The target is a NIPSNAP domain-containing protein: MSQYQLRVYTLRSPEALVAYENIWSQHIPGMAKHRITTHGVWTVPAAPGSEEPQLYALVSYRDADDVQERLEAYLSSPEFRADMEGFDISQIVGVAESVLTPTADSPLR

The starting binder is a nanobody: QVQLQESGGGLVQPGGSLRLSCAASGFTFSKEDLYWVRQAPEKGLEWVSTIKPDDGSTYYKDSVKGRFTVSRDNAKNTLYLQMNSLKPEDAAQYYCARDGMFLFFGLYRGQGTQVTVSS

In silico complex, binder last:
Amino acid sequence: MSQYQLRVYTLRSPEALVAYENIWSQHIPGMAKHRITTHGVWTVPAAPGSEEPQLYALVSYRDADDVQERLEAYLSSPEFRADMEGFDISQIVGVAESVLTPTADSPLR
Amino acid sequence: QVQLQESGGGLVQPGGSLRLSCAASGFTFSKEDLYWVRQAPEKGLEWVSTIKPDDGSTYYKDSVKGRFTVSRDNAKNTLYLQMNSLKPEDAAQYYCARDGMFLFFGLYRGQGTQVTVSS
Repeated sequence: MSQYQLRVYTLRSPEALVAYENIWSQHIPGMAKHRITTHGVWTVPAAPGSEEPQLYALVSYRDADDVQERLEAYLSSPEFRADMEGFDISQIVGVAESVLTPTADSPLR
Repeated sequence: QVQLQESGGGLVQPGGSLRLSCAASGFTFSKEDLYWVRQAPEKGLEWVSTIKPDDGSTYYKDSVKGRFTVSRDNAKNTLYLQMNSLKPEDAAQYYCARDGMFLFFGLYRGQGTQVTVSS
């Protein structure tokens, strides 16, 4: 069974969301080189009265892999550095994550 | 090996002040974007402040602007957060972070330092 993580990023503005969305399109193949599979990337518009929209990303790690080791390798990689070039990390104002275990009949396992 | 050690938290009344410190080692401190982030019970990690290495530009979450000041001392490899006019909603475990640590939280963080604001 793979380990799944749902990551939720809160962006400072709709413009920041568009920029980070483009970053994530580059992350998908970069993460794959490190055995981190992206299953989906979604956007959620800001709630009424807010300018802070969200990006959701669902990734998984192979059962035999150490999650921290895989992430460390990716975060130290030239792929990650290239993806983040020119992006201002302060545009991301919140990060949340949930570790997910698939149920027996889940289509993603 | 990257090490980040937060300190300076404590219990303070609303309106009070605290100064947090983050002692860093294992990387080239003066060339890194550095961050303060916080986590309240049962909440995700929230970005608080950023300081840039080159021009020293600082950025703040809207709810802390004018109350919090981030600074760095490159000779001491230490990041600071001066927190004034503290509110109950500022109560949290505070962490300093570098690089992509904030984006993929769970890597390379210290134990944090607790800030408690109570009447």

The site spans target strands, carrying Arg7, Tyr9 and Val93 to Glu97, and helices, carrying Leu71, Glu72, Leu75, Phe80, Met84 and Ile89. At the start, nanobody framework residues Leu45 and Trp47 pair backbone to backbone with the target's Val95 and Val93. In the CDR3 loop, Leu103 lies against target Tyr9, Met84, Ile89 and Ile92, and Phe104 against target Arg7, Met31, Leu71 and Leu75. Numbering runs sequentially along each chain, without an antibody scheme.

All structures and binding changes here are computed, not measured in the lab. Each variant is made from, and compared with, the best design so far, called the incumbent.

The first variant combines M101R and F105P in CDR3, and is predicted to stabilize the complex. Met101 has no lasting contact, whereas Arg101 forms a salt bridge with target Glu72 and rests on Leu75. Phe105 only grazes the target, while Pro105 sits against its Val95 and Glu97. Elsewhere, the binder's Asp62 pairs with target Arg12, its Phe104 reaches target Phe80, and its Gly106 backbone hydrogen-bonds to target Glu97. Proline's restricted backbone may help shape the loop, though this variant cannot separate the two edits. Both carry forward.

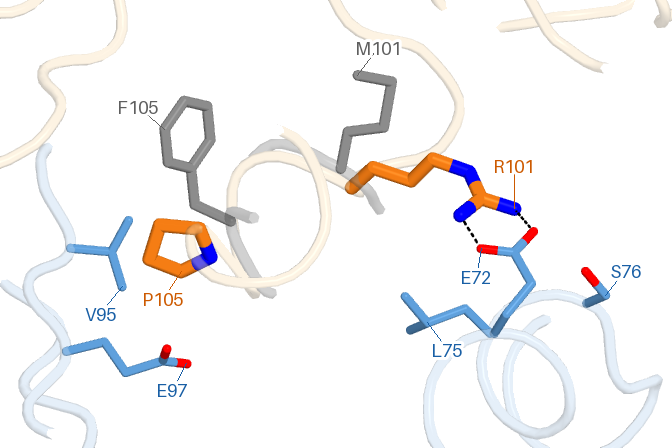
The F105P and M101R edits, with old side chains in gray, new ones in orange, and target Glu72, Leu75, Val95 and Glu97 in blue. Dashes in these pictures mark polar contacts in a single prediction; the text counts only contacts that most of the models share.

R101S is predicted to be neutral. Serine gives up the salt bridge to target Glu72 and only brushes Leu75. That suggests the bridge adds little in this design, perhaps because pairing two charges also means stripping water from them. The incumbent keeps Arg101.

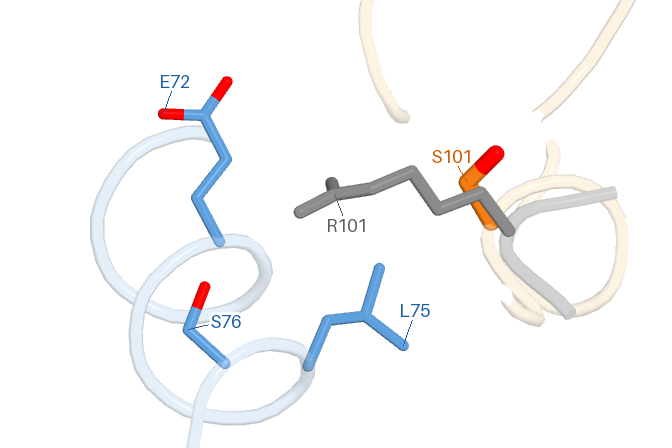
R101S beside target Glu72, Leu75 and Ser76.

Four CDR3 edits together, G100S, R101K, F102M and G106Y, are computed to be strongly unfavorable. In the incumbent, Gly100 and Phe102 lie by target Ile89, Arg101 pairs with target Glu72, and the Gly106 backbone bonds to target Gln68 and Glu97. The variant cannot be placed reliably on the target, so there are no new contacts to explain the result or single out an edit. None is kept.

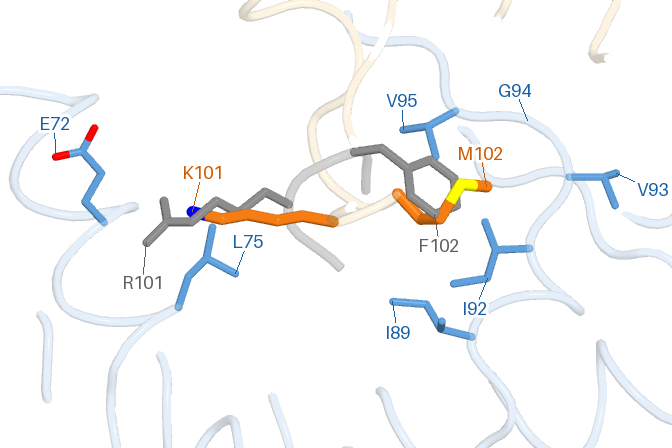
F102M and R101K, with target Glu72, Leu75, Ile89 and Ile92 to Val95.

With G100L alone, predicted affinity increases. Glycine has no side chain and scarcely reaches target Ile89, while leucine extends from CDR3 onto the nonpolar patch formed by target Phe80, Met84 and Ile89. In exchange, binder Tyr35 leaves target Ile89, and binder Trp47 loses its backbone bond and packing with target Val93. Covering the patch appears to outweigh those losses, and Leu100 joins the incumbent.

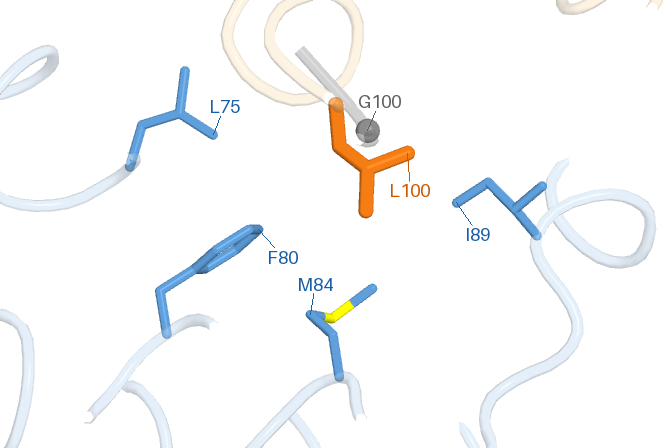
G100L among target Leu75, Phe80, Met84 and Ile89.

The next variant, with D99L, R101L, F104M and L107W, is predicted to destabilize the complex severely. All four original CDR3 residues touch the target helix running from Gln68 to Leu75, and Phe104 also reaches target Arg7, Met31 and Phe80. The edits remove charges and reshape this whole face of the loop. No trustworthy bound structure emerges, so the cause stays open, and the incumbent stands.

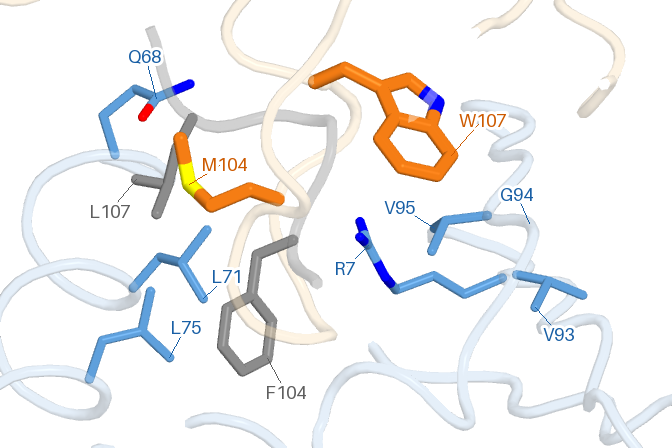
F104M and L107W, with target Arg7, Gln68, Leu71, Leu75 and Val95.

Combining E32D in CDR1 with L100G, F102W and P105F is computed to be unfavorable. Position 32 makes no stable contact either way. Trp102 adds target Ile92 and Val95 to the Ile89 contact that phenylalanine makes, but Gly100 largely uncovers the nonpolar patch, and Phe105 merely skims target Glu97. The binder's Tyr35 and Trp47 regain their earlier contacts, while its Gly106 loses target Gln68 and its Phe104 loses target Tyr74. The reversals at 100 and 105 are plausible causes and could mask any effect of the tryptophan. The variant is set aside.

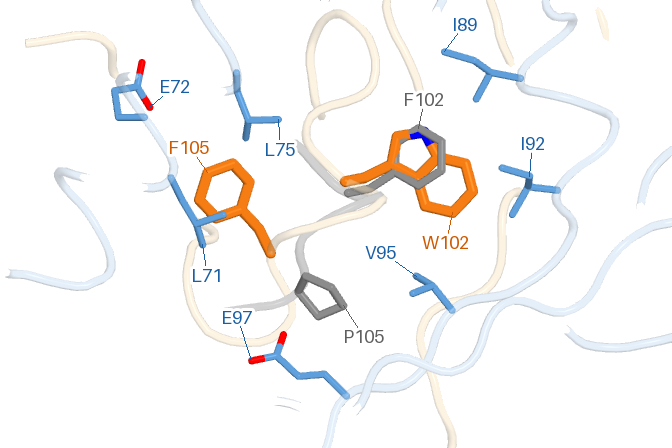
P105F and F102W, with target Leu71, Ile89, Ile92, Val95 and Glu97.

When P105F is paired with L107G, predicted affinity decreases sharply. Pro105 lies on target Val95 and Glu97, and Leu107 on target Gln68, Leu71 and Glu72, but their replacements make only glancing contact. The binder also loses the links from Asp62 to target Arg12, Phe104 to target Arg7 and Gly106 to target Gln68. The loop seems to loosen from strand and helix at once, and neither edit is kept.

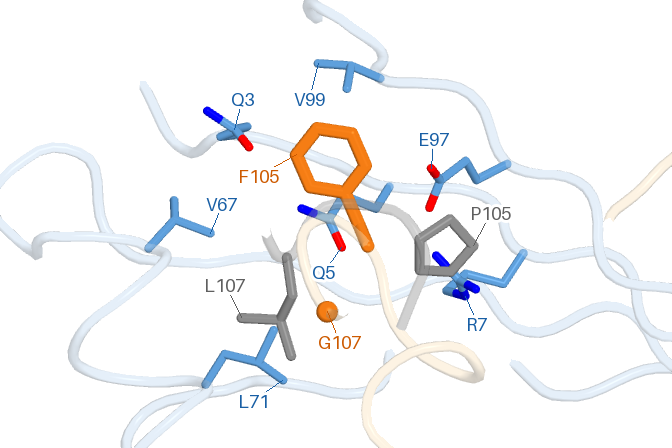
P105F and L107G, with target Gln5, Arg7, Leu71 and Glu97.

A variant carrying K31D, F102W, G106S and L107A is predicted to be beneficial. Position 31, in CDR1, has no lasting contact before or after. Trp102 again spreads its larger ring over target Ile89, Ile92 and Val95. Ser106 keeps glycine's backbone bonds to target Gln68 and Glu97, and its small hydroxyl adds hydrogen bonds to Gln5 and Glu97. Of leucine's partners, Ala107 retains only target Leu71.

Around these edits, binder Arg101 gains a hydrogen bond to target Ser76, Tyr35 returns to target Ile89, and Trp47 recovers its backbone bond to target Val93, although Phe104 leaves target Tyr74. The added polar bonds and broader packing are both reasonable explanations, and neither is isolated. All four edits enter the incumbent.

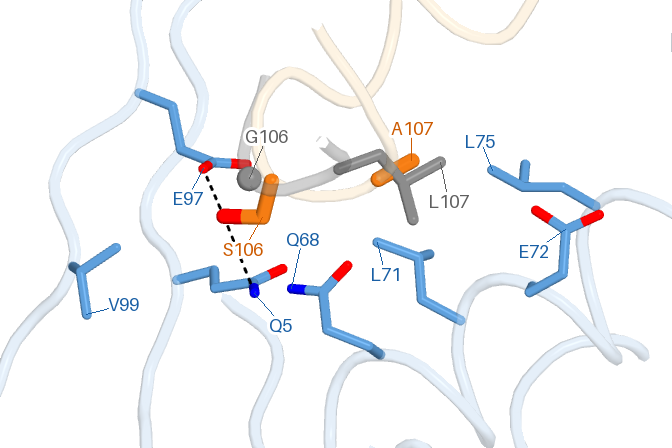
G106S and L107A, with target Gln5, Gln68, Leu71, Glu72 and Glu97.

R101M, which restores the starting residue, is predicted to be deleterious. Methionine can replace neither the salt bridge to target Glu72 nor the hydrogen bond to Ser76, and it hardly meets Leu75. Since serine was neutral earlier, arginine may matter more now that it also reaches target Ser76, or methionine may simply suit this spot less than serine does. Arg101 stays.

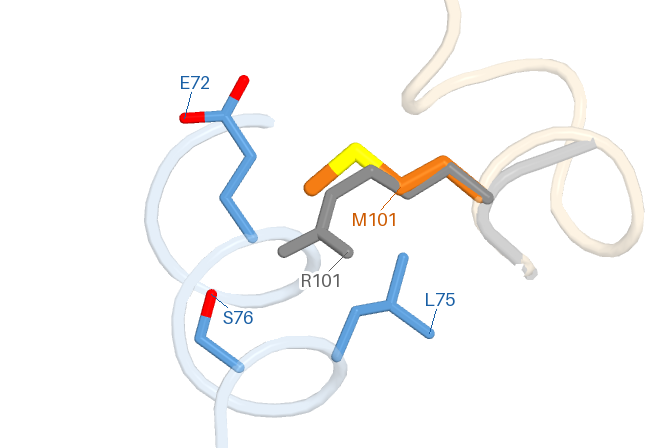
R101M beside target Glu72, Leu75 and Ser76.

The single edit F104I is computed to be highly unfavorable. Phe104 nestles among target Arg7, Met31, Leu71, Leu75 and Phe80, and with isoleucine there is no dependable bound arrangement. Both side chains are hydrophobic, so this pocket probably needs the reach and flat face of a ring, which the shorter, branched isoleucine lacks. Phe104 is retained.

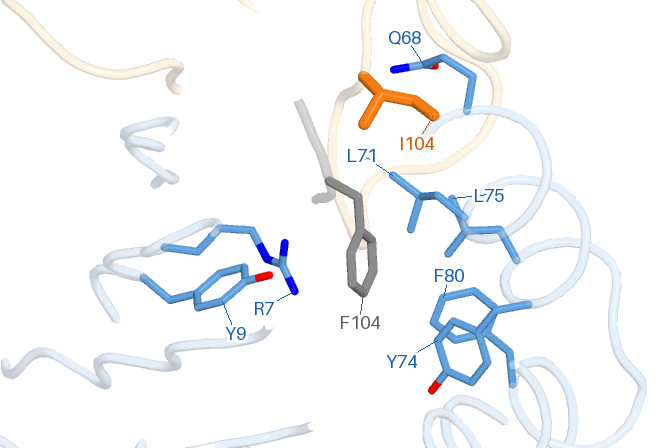
F104I, with the variant laid onto the earlier design's pose, among target Arg7, Tyr9, Leu71, Leu75 and Phe80.

P105F together with S106L is predicted to destabilize the complex greatly. The binder shifts, so that position 105 leaves target Val95 and Glu97 for His27, Leu75 and Phe80. Leu106 lands on target Val95 with none of serine's hydrogen bonds. Binder Asp62 loses its salt bridge, and Tyr35 parts from target Ile89. The new nonpolar contacts apparently do not make up for the arrangement they displace, and the incumbent is unchanged.

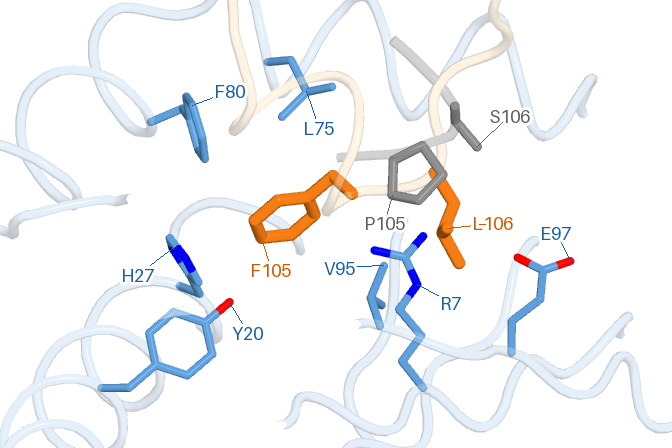
S106L and P105F, with the old binder laid onto the new pose, near target His27, Leu75, Phe80, Val95 and Glu97.

With L100G and R101S joining P105F and S106L, predicted affinity falls far below the incumbent's. This time Phe105 lies along target Val95, Ala96 and Glu97, while Leu106 trades hydrogen bonds for packing on target Leu71, Glu72 and Leu75. Binder Ala107 loses target Leu71, and Gly100 and Ser101 keep only faint contact. Finding a surface for each bulky residue does not seem to offset so many losses. These edits are dropped.

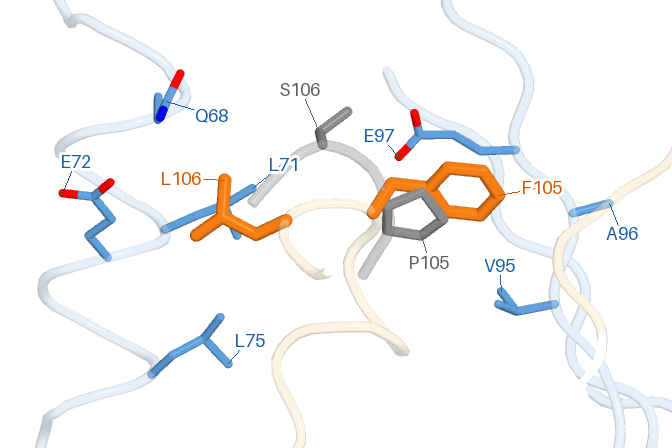
S106L and P105F, with the old binder laid onto the new pose, near target Leu71, Glu72, Leu75 and Val95 to Glu97.

The neighboring edits L103Y and F104Q are predicted to be strongly deleterious. Leu103 makes a backbone hydrogen bond to target Tyr9 and fits against Tyr9, Ile89 and Ile92, while Phe104 fills its pocket. The variant has no reliable placement to inspect. Putting polar glutamine in place of the ring could be enough, given F104I, so the effect of tyrosine remains unknown. Neither is adopted.

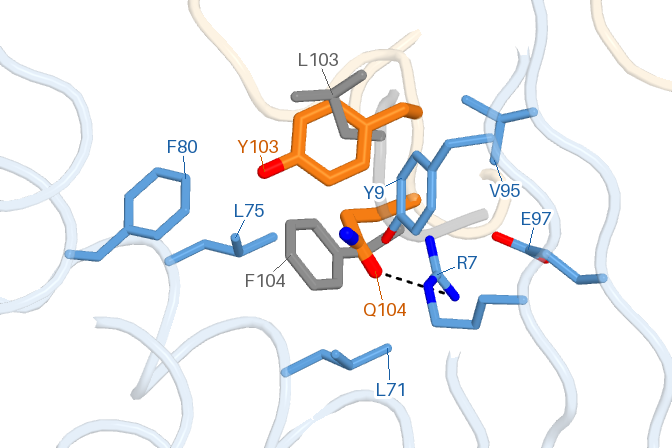
L103Y and F104Q, with target Arg7, Tyr9, Leu71, Leu75 and Phe80.

Y35E, R98K, R101H and S106E are together computed to be unfavorable. In CDR1, Glu35 loses tyrosine's contact with target Ile89. In CDR3, Lys98 loses a marginal contact with target Glu72, and His101 keeps only target Leu75. Glu106 finds a salt bridge to target Arg7, a hydrogen bond to Tyr61 and packing on Gln5, Val67 and Leu71, but it also brings its negative charge close to target Glu97, serine's former partner. That repulsion may contribute alongside the other losses. The incumbent holds.

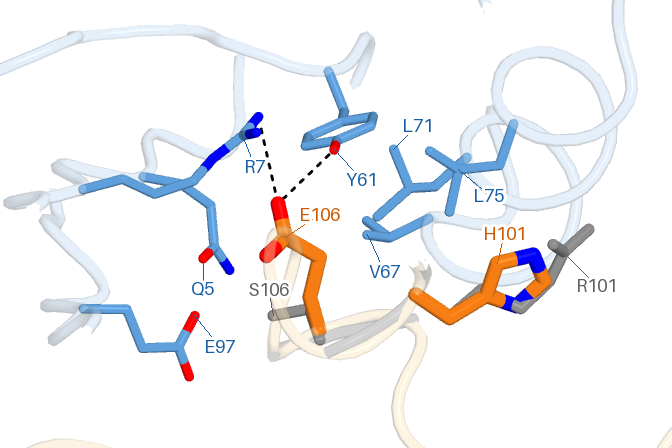
S106E and R101H, with target Gln5, Arg7, Tyr61, Leu75 and Glu97.

P105Y alone brings a large decrease in predicted affinity. Tyrosine abandons proline's seat on target Val95 and Glu97 and just grazes Arg7. Its neighbors suffer too: Ser106 loses its bonds to target Gln5 and Gln68, and Ala107 leaves target Leu71. This supports the idea that proline holds the adjoining loop in position in a way that a large aromatic residue does not. Pro105 remains.

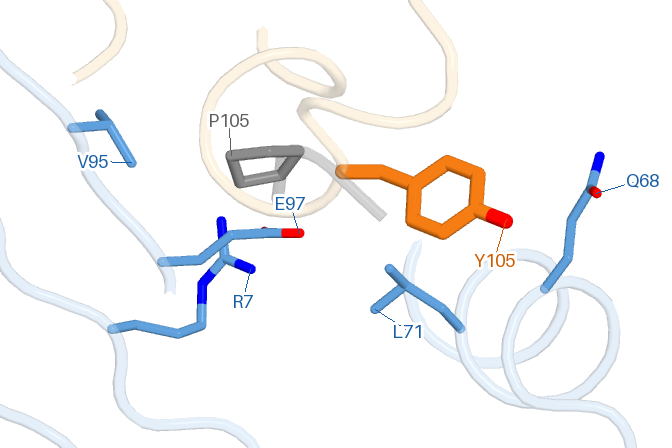
P105Y, with target Arg7, Gln68, Leu71, Val95 and Glu97.

Returning two positions to their starting residues, through L100G and P105F, is predicted to destabilize the complex substantially. Gly100 has only a faint touch on target Phe80 and Ile89, and Phe105 swaps proline's packing for a backbone hydrogen bond to target Glu97. Binder Trp47 gains contact with target Arg12 and Val93, and binder Phe104 with target Trp24, but the Asp62 salt bridge to target Arg12 breaks. The single edits at 100 and 105 suggest that both reversals contribute, and neither is kept.

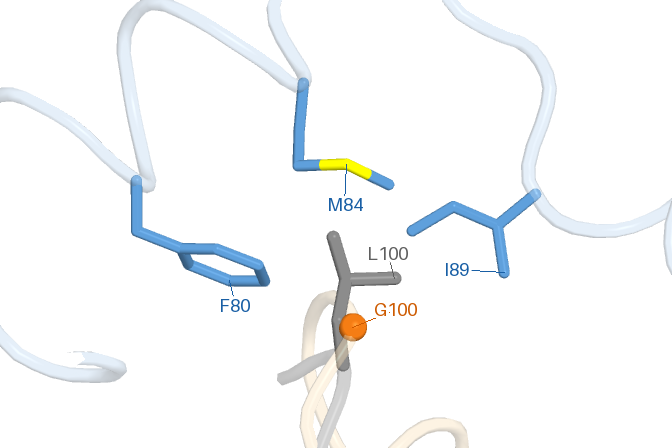
L100G beside target Phe80, Met84 and Ile89.

The best design overall carries K31D, G100L, M101R, F102W, F105P, G106S and L107A. Its interface is modelled with confidence, and it is computed to be far more favorable than the start.

Its sequence is: QVQLQESGGGLVQPGGSLRLSCAASGFTFSDEDLYWVRQAPEKGLEWVSTIKPDDGSTYYKDSVKGRFTVSRDNAKNTLYLQMNSLKPEDAAQYYCARDLRWLFPSAYRGQGTQVTVSS

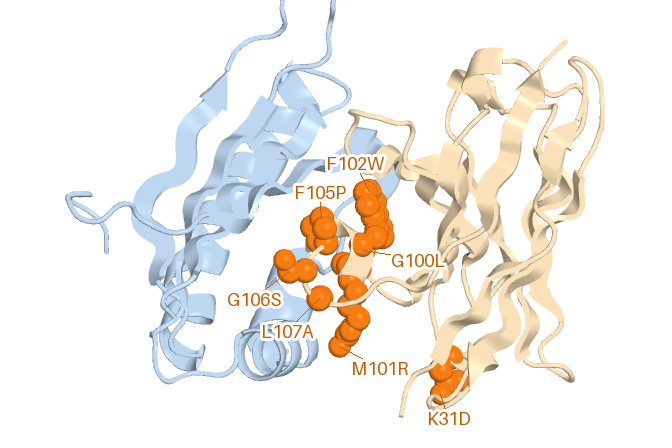
The whole final complex, with the target in pale blue, the binder in pale orange and the side chains that differ from the start as orange spheres.

Against this target, the predictions favor a CDR3 with a well-fitted hydrophobic center and polar edges. Single edits give the clearest support to leucine at 100, covering target Phe80, Met84 and Ile89; phenylalanine at 104, in the pocket by target Leu71 and Leu75; and proline at 105, against target Val95 and Glu97. Arginine at 101, facing target Glu72 and Ser76, is favored over methionine, although serine matches it in an earlier design.

Trp102 on the nonpolar surface, a small hydrogen-bonding Ser106 and a compact Ala107 are supported only as a group, along with Asp31. The binder's Leu103 and Tyr35, the backbone pairing of Leu45 and Trp47, and the Asp62 salt bridge complete the modelled interface, but none is tested alone. The predictions argue against glycine at 100, losing the ring at 104 and placing an aromatic residue at 105. Less directly, they also argue against a bulky or acidic side chain at 106, next to the target's Glu97.